# Reading an Antibody Interface on an Hpt Domain

The target is an Hpt domain-containing protein from Phyllobacteriaceae, and the binder is an antibody Fv made of a VH and a VL chain. Hpt domains typically relay phosphate groups in bacterial signalling.

Target sequence: MTQMNDSRTDLIDGRHLDRQTMGDPRLAAELLGMFVVQLDAALRELADAGPQRRIAIAHALKGTARSLGIPAVADCAVALESPLADRTIVDRLSRITALLREEVGRRESHPG

Starting binder sequence: VH: QVQLQQSGPELVRPGVSVKISCKGSGYTSTNAITHWVKQSHAESLEWIGVILPRKGKTNYNQKFKDKATMTVDISSSTAYLELARLTSEDSAIYYCARIFLSLFFEIYWGQGTLVTVSS VL: DIVMTQTPKFLLVSAGDKVTITCKASQSAGIDLTWYQQKPGQSPKLLIYYMDLLHAGVPDRFTGSGYGTDFTFTISTVQAEDLAVYFCQQDGEYTVTFGGGTKVEIK

A model of the two together, with the target as the first chain:
């Protein structure tokens, strides 16, 4: 049975991220940190974005999430493109962002 | 405006080496990853390898490991491809492609550098 | 290591026709599949990345689909400016490989 969203230790597809960064842990931490900044900005904008702007934000987040190997964010982005999107998706994205921020902090403390 | 400018065409004899440059402008990100691609004819694209900008870490297609050497100069945003011991089989257009892994997935291609190896 | 088999090699179509191009990977590439357009005398241009994401500024008549080993690229209503060679590319392993290309010509 395949899980779509693991709760914690599988937030980041480590094999994918390792391939994208060619095993450079400092580059990986930097890219994840930049993504947390992007997510924080997206969350602020989503608070009052109209449907067209919401879809544009979702498309951008989906692309970056797939490139870094963060399927939970990509799934949120897909849900945000729906006309049935509601606050629960934004709340979930906020929680994922907090988890990513913790992971970035962990990587900066233990760069090797 | 992101641009990749490659060095001009090369006409060389067999056995010599050539060094192609790919200079980037219009961006400040240090996360730009450079790929090199060989095009022998309109329907033949071959990946040569990839080089990271910061430490110059490389991954080569095994086919090109003894032919190609990739380097970078971070301060000038320039990547280089050196092709050694050229033969007629090395005659091709060589492209650099640069990928940015930040806010948006973006890839930009240089204009290509024609290398012609003549006897 | 992944071999990409791209079909067909050539299409001659009329404006307004639907174009369908397939790529089959020798082993799974997951979603790591990209489609390029290369017009005569030009560099490759990104159309679709990560299987189905349309690059900014690309018309929506271009679509991609698939997963794993079987990928499809479609031009819903081909136009004269779509004359080009189209390539798939995978990077789901440590190496990058391209399909053999599909030349599309318009009558």
């Amino acid at each position: 049975m395949t899980q779509m969203n693991d709760s914690r230790t599988d937030l980041i597809d480590g094999r994918h991220l390792d391939r994208q960064t060619m095993g450079d842990p400092r580059l990986a931490a930097e890219l994840l940190g930049m993504f947390v900044v992007q997510l924080d900005a997206a969350l602020r904008e989503l608070a009052d974005a109209g449907p067209q702007r919401r879809i544009a934000i979702a498309h951008a987040l989906k692309g970056t999430a797939r490139s870094l190997g963060i399927p939970a964010v990509a799934d949120c982005a897909v849900a945000l493109e729906s006309p049935l999107a509601d606050r629960t998706i934004v709340d979930r994205l906020s929680r994922i962002t907090a988890l990513l921020r913790e992971e970035v902090g962990r990587r900066e403390s233990h760069p090797g | 405006q992101v641009q990749l400018q490659q060095s001009g065409p090369e006409l060389v004899r067999p056995g010599v080496s050539v060094k192609i440059s790919c200079k980037g402008s219009g961006y400040t990100s240090t996360n730009a990853i450079t790929h090199w691609v060989k095009q022998s004819h309109a329907e033949s694209l071959e990946w040569i390898g990839v080089i990271l900008p910061r430490k110059g870490k490389t991954n080569y297609n095994q086919k090109f490991k003894d032919k190609a050497t990739m380097t970078v100069d971070i301060s000038s945003s320039t990547a280089y491809l050196e092709l050694a011991r050229l033969t007629s089989e090395d005659s091709a257009i060589y492209y650099c492609a640069r990928i940015f892994l930040s806010l948006f997935f973006e890839i930009y291609w240089g204009q290509g550098t024609l290398v012609t190896v003549s006897s | 290591d992944i071999v990409m088999t791209q079909t067909p090699k050539f299409l001659l179509v009329s404006a307004g026709d639907k174009v369908t191009i397939t790529c089959k990977a020798s082993q799974s590439a997951g979603i790591d599949l990209t489609w390029y357009q290369q017009k005569p005398g030009q560099s490759p241009k990104l159309l679709i990345y990560y299987m189905d994401l349309l690059h900014a500024g690309v018309p929506d008549r271009f679509t991609g689909s698939g997963y794993g080993t079987d990928f499809t690229f479609t031009i819903s209503t081909v136009q004269a400016e779509d004359l080009a060679v189209y390539f798939c590319q995978q990077d789901g392993e440590y190496t990058v490989t391209f399909g053999g290309g599909t030349k599309v010509e318009i009558k």

Structures and binding effects alike are computed estimates here, and only experiments could confirm them. Residues are numbered sequentially along each chain.

The site is mostly helical, with a short loop around target Met22 and Asp24. In the starting model, VH covers that loop and the helix carrying Leu27, Glu30 and Leu31. VH Val50, Leu52 and Lys57 gather around Met22, while VH Arg54 forms a salt bridge with Glu30. VL faces a more basic area: its Asp32 pairs with target Arg19 and its Asp52 with target Arg66, and Tyr50 lies against His16, Arg66 and Ser67. Each step below is compared with the baseline, the best design so far.

## 1. VH Val50→Tyr + VH Lys57→Ile + VL Asp52→Tyr

It is the VH Val50→Tyr + VH Lys57→Ile + VL Asp52→Tyr variant whose binding to the target is assessed here, and that binding is predicted to be far weaker than the baseline's. The baseline stays. In it, Val50 and Lys57, both in CDR-H2, touch target Met22, and Lys57 also hydrogen-bonds to that residue's backbone. Asp52, in CDR-L2, holds Arg66 by a salt bridge. The model settles on no reliable placement for the new side chains. One likely cost is charge, since Tyr cannot replace Asp opposite Arg66, but the three substitutions are not separated.

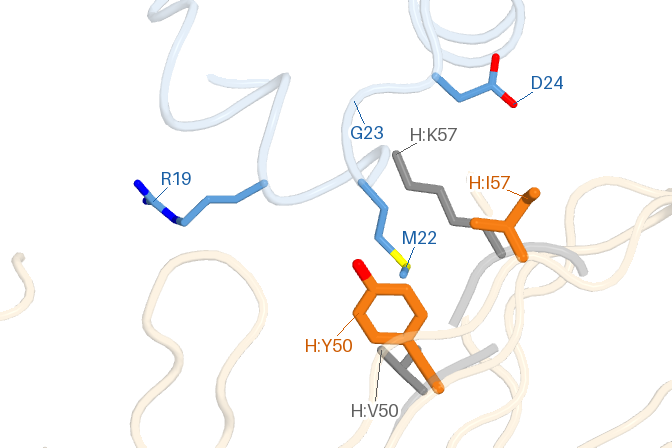
VH Val50→Tyr and Lys57→Ile laid onto the earlier design's pose, with the old side chains gray, the new ones orange, and target Arg19, Met22, Gly23 and Asp24 blue. Throughout, dashed lines are the polar contacts of just the one model drawn; the text counts only contacts that most of the models share.

## 2. VH Lys57→Glu + VL Asp52→Lys + VL Gly92→Tyr

VH Lys57→Glu + VL Asp52→Lys + VL Gly92→Tyr within the binding region of the binder is predicted to disfavor binding to the target strongly. The baseline is unchanged. Two substitutions reverse a charge: Lys57 gives up its contacts at Met22, and Asp52 its salt bridge with Arg66. Gly92, in CDR-L3, had only marginal contact with target Arg19. Again no dependable pose emerges. A positive Lys facing the positive Arg66 is a plausible problem, though the combination hides each share.

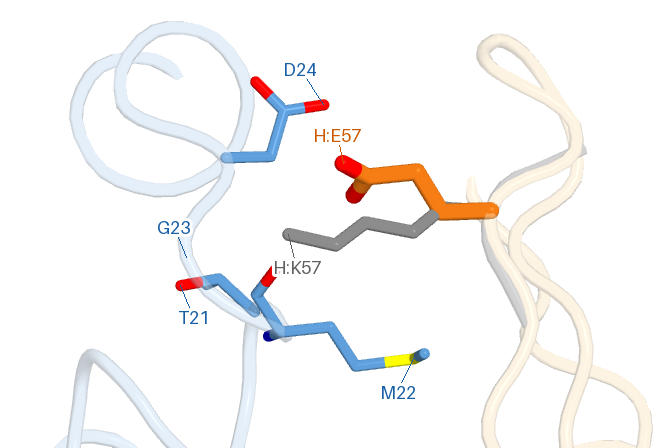
VH Lys57→Glu laid onto the earlier design's pose, near target Thr21, Met22, Gly23 and Asp24.

## 3. VH Arg54→Gln

Binder with VH Arg54→Gln: a weaker predicted hit than the baseline, which therefore stands. Arg54 lies in CDR-H2 and forms a salt bridge with target Glu30. The Gln has no trustworthy modelled position. Because this substitution is made alone, the loss belongs to it, and the likely reason is that neutral Gln cannot form a salt bridge with the acidic Glu30.

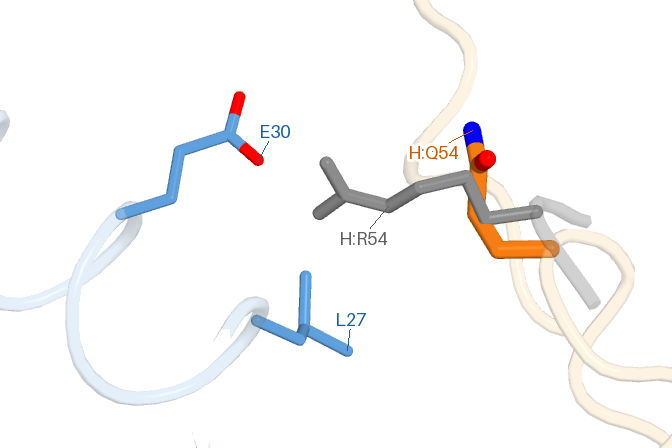
VH Arg54→Gln, with target Leu27 and Glu30.

## 4. VH Asn31→Tyr + VH Leu103→Asn + VL Tyr94→Asp

If you make VH Asn31→Tyr + VH Leu103→Asn + VL Tyr94→Asp in this binder, binding to the target is predicted to go up. This variant becomes the baseline. In CDR-H1, Asn31 touched target Leu27 and Leu31; Tyr31 reaches Leu27, Glu30 and Met34 and hydrogen-bonds to Glu30. In CDR-H3, position 103 loses its contacts with Gln38 and Thr64, and in CDR-L3, Asp94 keeps only a slight touch on Arg19. Elsewhere, VH Arg54 gains a salt bridge with Asp24, and VL Asp91 a backbone hydrogen bond to Arg19. The larger, aromatic Tyr31 may help, but the gain belongs to the set.

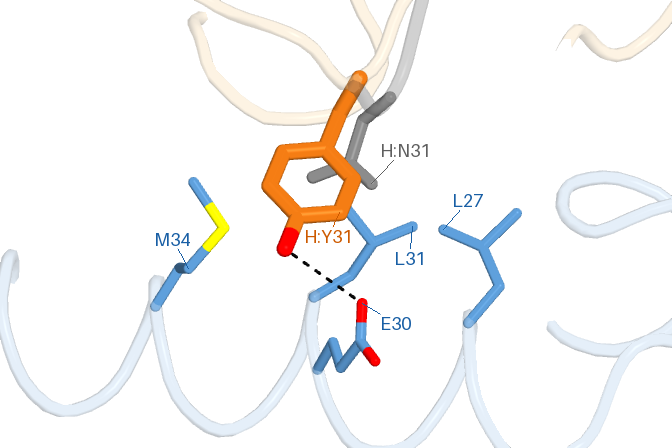
VH Asn31→Tyr, with target Leu27, Glu30, Leu31 and Met34.

## 5. VH Lys57→Tyr + VL Glu93→Trp

In the VH Lys57→Tyr + VL Glu93→Trp variant, the bond with the target is predicted to be weaker than in the baseline, which is kept. Tyr57 still lies against Met22 and adds Asp24, but the hydrogen bond from Lys57 to Met22's backbone is gone. In CDR-L3, Glu93 had a salt bridge with target Arg15; Trp93 only grazes Arg19. New contacts from VH Phe105 to Leu68 and from VL Gly92 to Arg19 evidently do not compensate. Loss of the charge pair with Arg15 is one possible reason, not an isolated one.

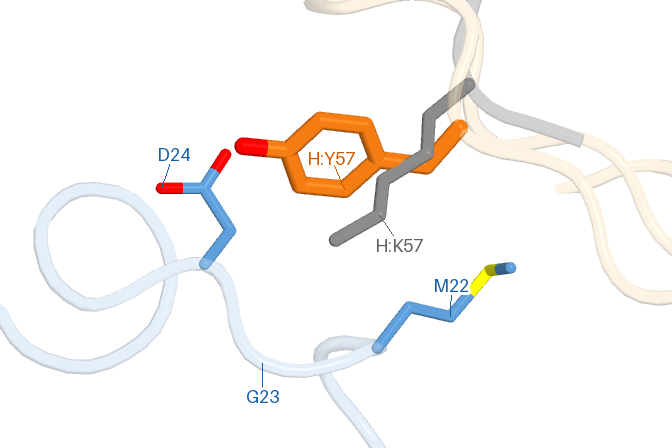
VH Lys57→Tyr, with target Met22, Gly23 and Asp24.

## 6. VH Ile33→Lys

Note: VH Ile33→Lys is expected to strengthen the complex with the target, and it is carried into the new baseline. Ile33, in CDR-H1, made no lasting contact with the target. Lys33 hydrogen-bonds to both the side chain and the backbone of target Gln20. VL Gly92 also gains a backbone hydrogen bond to Arg19, while VL Leu53 loses its contact with His59. As the only substitution, it earns the credit, probably because a polar Lys can satisfy Gln20 where a greasy Ile cannot.

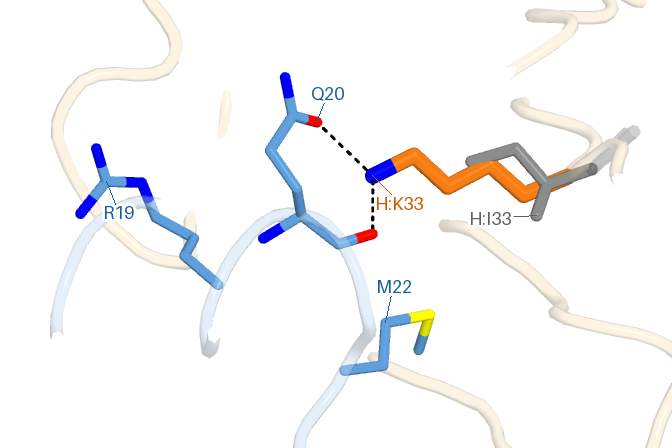
VH Ile33→Lys, with target Arg19, Gln20 and Met22.

## 7. VL Asp94→Leu

It is the VL Asp94→Leu variant whose binding to the target is assessed here, and that binding is predicted to be on par with the baseline's. The substitution is not carried forward. Asp94, in CDR-L3, makes only slight contact with target Arg19, whereas Leu94 rests against it. The added contact may be offset by losing a negative charge near a positive residue.

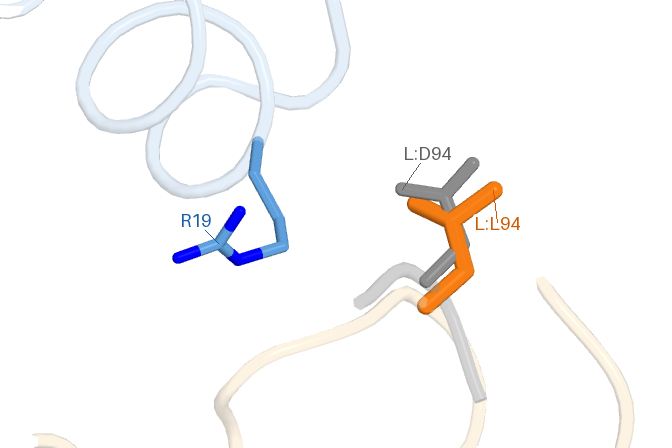
VL Asp94→Leu, with target Arg19.

## 8. VH Ser102→Pro + VL Asp91→Asn

VH Ser102→Pro + VL Asp91→Asn within the binding region of the binder is predicted to favor binding to the target, and the pair enters the baseline. In CDR-H3, Ser102 touched Met34; Pro102 touches both Leu31 and Met34. In CDR-L3, Asn91 keeps the backbone hydrogen bond to Arg19 that Asp91 made. VH Phe104 gains contact with Ser67, while Tyr31 loses Leu31, Lys57 its hydrogen bond to Met22, and Phe105 its contact with Ser67. Nonpolar Pro suits the nonpolar Leu31 and Met34, a likely but unisolated contribution.

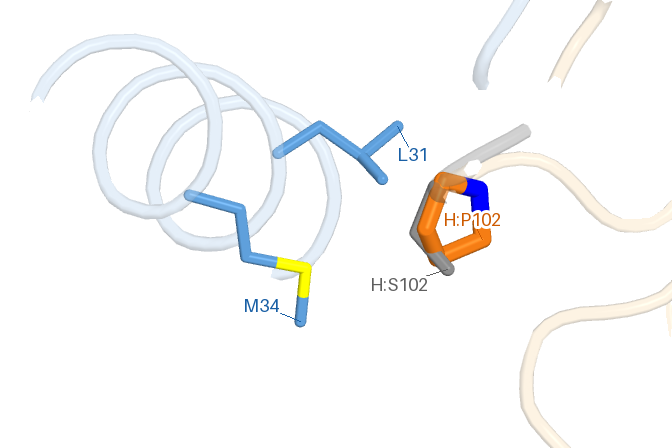
VH Ser102→Pro, with target Leu31 and Met34.

## 9. VH Phe104→Ser + VL Gly92→Phe

Binder with VH Phe104→Ser + VL Gly92→Phe: a predicted hit comparable to the baseline, which remains in place. In CDR-H3, Phe104 lies against Ser67 and Leu68; Ser104 instead hydrogen-bonds to Ser67 through both side chain and backbone. In CDR-L3, Phe92 preserves the backbone hydrogen bond to Arg19. VH Pro102 and Asn103 gain contacts around Thr64 and Leu68. Polar bonding may make up for the lost aromatic surface.

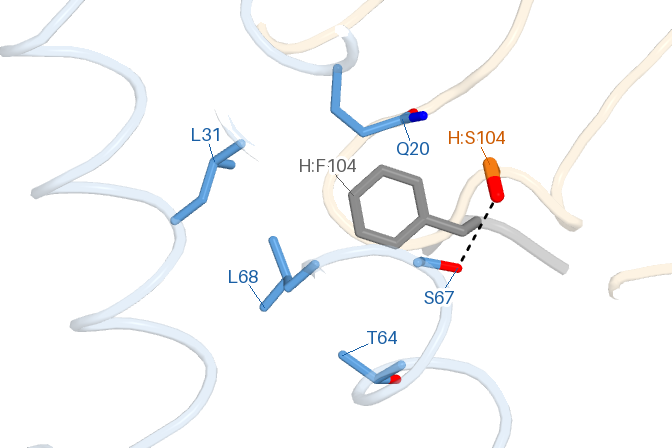
VH Phe104→Ser, with target Gln20, Leu31, Thr64, Ser67 and Leu68.

## 10. VH Val50→Ile + VH Phe105→Gln + VL Ile31→Met

If you make VH Val50→Ile + VH Phe105→Gln + VL Ile31→Met in this binder, binding to the target is predicted to go down, so the baseline holds. Ile50 still meets Met22, and Met31, in CDR-L1, still meets Arg66. The clearer change is in CDR-H3, where Phe105 covers Gly63 and Thr64 but Gln105 makes only faint contact with His59 and Ala60. VL Asn91 and Gly92 also lose their backbone hydrogen bonds to Arg19. The smaller nonpolar surface at position 105 may contribute, though it is not tested alone.

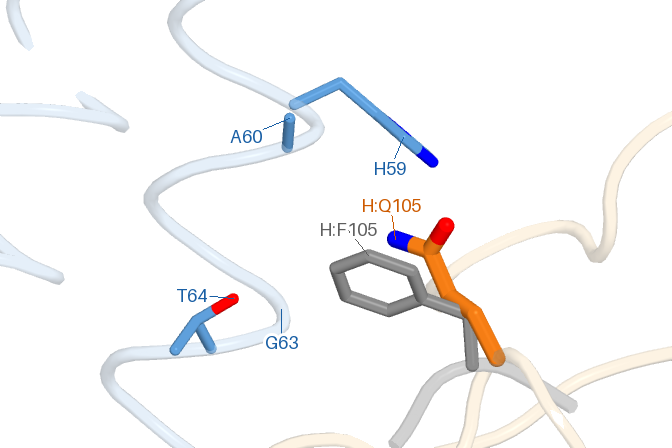
VH Phe105→Gln, with target His59, Ala60, Gly63 and Thr64.

## 11. VL Asp32→Tyr + VL Leu53→Ser

In the VL Asp32→Tyr + VL Leu53→Ser variant, the bond with the target is predicted to be as strong as in the baseline, which is retained. Asp32, in CDR-L1, hardly meets His16 in this baseline; Tyr32 covers it and adds a hydrogen bond. In CDR-L2, Leu53 rests on His59 and Lys62, while Ser53 makes only light contact there. The aromatic gain and the nonpolar loss may cancel.

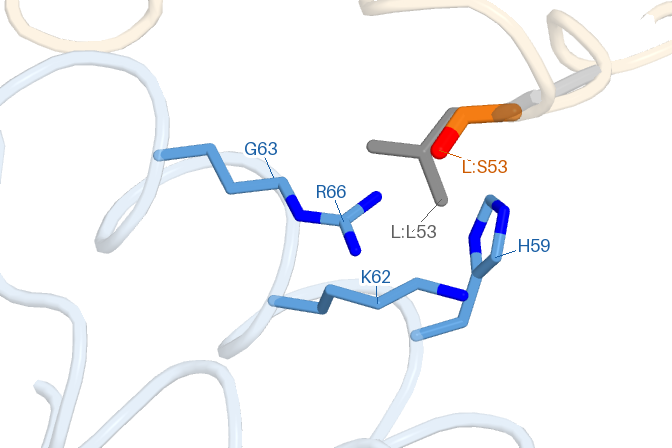
VL Leu53→Ser, with target His59, Lys62, Gly63 and Arg66.

## 12. VH Phe104→Ser

Note: VH Phe104→Ser is expected to leave the strength of the complex with the target unchanged, and the baseline stays. This isolates a substitution from step 9. Ser104 again exchanges contact with Ser67 and Leu68 for hydrogen bonds to Ser67, and Pro102 again reaches Thr64 and Leu68. The same trade of aromatic surface for polar bonding plausibly explains the balance.

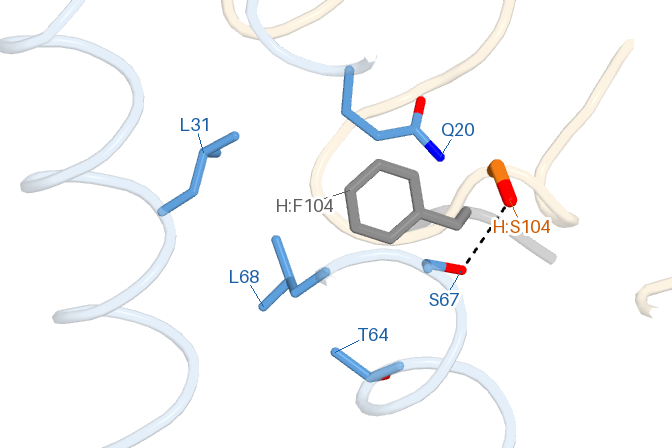
VH Phe104→Ser as a single substitution, with target Gln20, Leu31, Thr64, Ser67 and Leu68.

## 13. VH Arg54→Tyr + VL Leu54→Ile + VL Gly92→Asp

It is the VH Arg54→Tyr + VL Leu54→Ile + VL Gly92→Asp variant whose binding to the target is assessed here, and that binding is predicted to be far weaker than the baseline's. Nothing is carried forward. VH Arg54 has salt bridges with both Asp24 and Glu30, despite the like charge of nearby Arg26. Tyr54 touches Asp24 and hydrogen-bonds to Arg26 instead. VL Ile54 keeps the slight contact with His59, while Asp92 loses the backbone hydrogen bond to Arg19. Losing the positive charge between two acidic residues is a likely part of the drop.

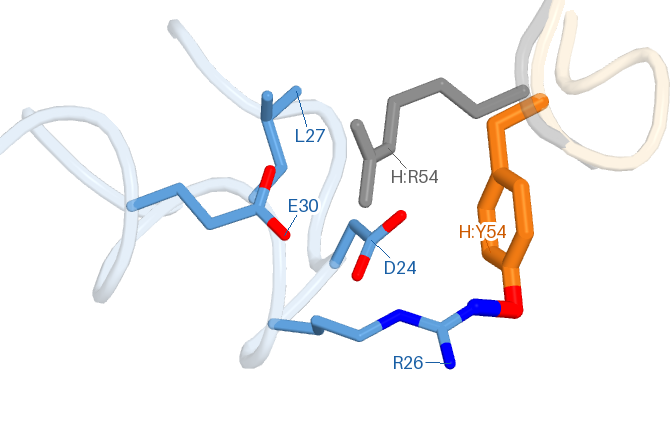
VH Arg54→Tyr, with target Asp24, Arg26, Leu27 and Glu30.

## 14. VH Lys33→Leu + VL Asp52→Thr + VL Asn91→Gln

VH Lys33→Leu + VL Asp52→Thr + VL Asn91→Gln within the binding region of the binder is predicted to disfavor binding to the target, and the baseline is unchanged. Leu33 loses the hydrogen bonds to Gln20, Thr52 loses the salt bridge with Arg66, and Gln91 loses the backbone hydrogen bond to Arg19. Neither Leu nor Thr carries the charge of the residue it replaces, which may explain much of the loss without dividing it among the three.

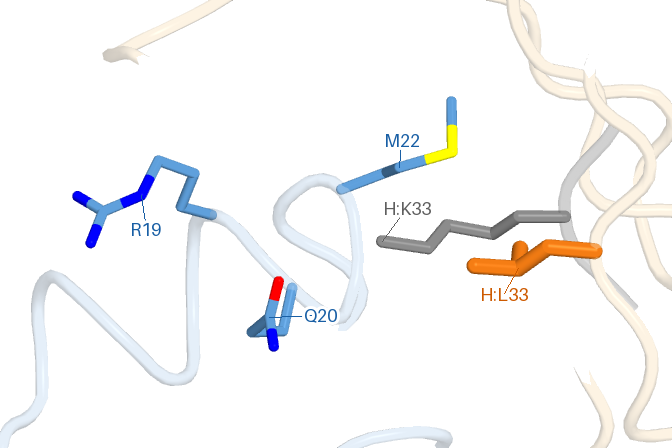
VH Lys33→Leu, with target Arg19, Gln20 and Met22.

## 15. VL Asp32→Tyr + VL Asp52→Glu

Binder with VL Asp32→Tyr + VL Asp52→Glu: a weaker predicted hit than the baseline, which is kept. Tyr32 covers His16 and hydrogen-bonds to target Asp13, and Glu52 preserves the salt bridge with Arg66. VH Lys33 loses its hydrogen bond to Gln20's side chain, and VL Tyr50 loses its contact with His16 and its backbone hydrogen bond to Arg66. The contacts do not settle which substitution is responsible.

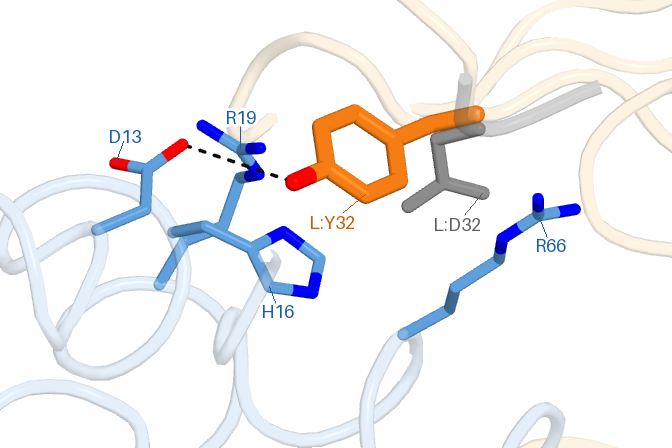
VL Asp32→Tyr, with target Asp13, His16, Arg19 and Arg66.

## The resulting design

The best design is the one reached at step 8, predicted to bind far better than the start. It combines VH Asn31→Tyr, Ile33→Lys, Ser102→Pro and Leu103→Asn with VL Asp91→Asn and Tyr94→Asp.

Final binder sequence: VH: QVQLQQSGPELVRPGVSVKISCKGSGYTSTYAKTHWVKQSHAESLEWIGVILPRKGKTNYNQKFKDKATMTVDISSSTAYLELARLTSEDSAIYYCARIFLPNFFEIYWGQGTLVTVSS VL: DIVMTQTPKFLLVSAGDKVTITCKASQSAGIDLTWYQQKPGQSPKLLIYYMDLLHAGVPDRFTGSGYGTDFTFTISTVQAEDLAVYFCQQNGEDTVTFGGGTKVEIK

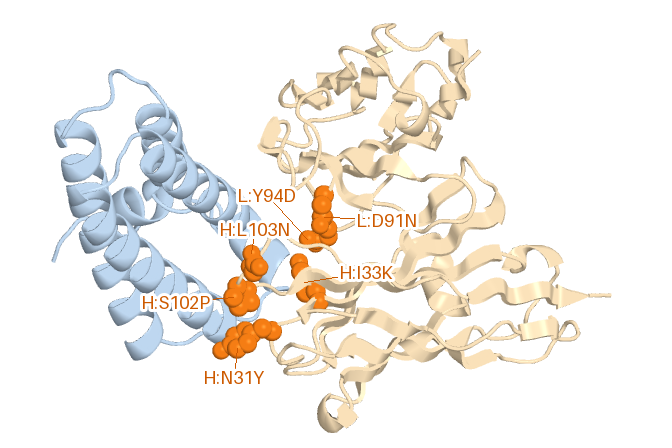
The whole final complex, with the target pale blue, the binder pale orange, and the side chains that differ from the start shown as orange spheres.

## What this target wants from a binder

The predictions favor a positive charge at VH 54, facing target Asp24 and Glu30: Gln alone weakens binding, and Tyr fails in combination. They also favor Lys at VH 33, where it can hydrogen-bond to Gln20. VH 57 seems best left as Lys near Met22, since Ile, Glu and Tyr all appear in weaker variants, though never alone.

Against Leu27, Leu31 and Met34, an aromatic Tyr at VH 31 and a nonpolar Pro at VH 102 look suitable, with the caution that each arrived alongside other substitutions. Phe at VH 105 is worth keeping on similar, unisolated evidence. VH 104 is tolerant: Phe and Ser are predicted to serve equally.

On the VL side, Asp at position 52 is the prudent choice opposite Arg66. Tyr, Lys, Thr and even the acidic Glu all occur in weaker combinations, so a salt bridge alone may not be enough. VL 94 accepts Asp or Leu. What to avoid, above all, is removing the positive charge at VH 54; replacing Lys33 with a greasy residue or Asp52 with a neutral or positive one also looks unwise.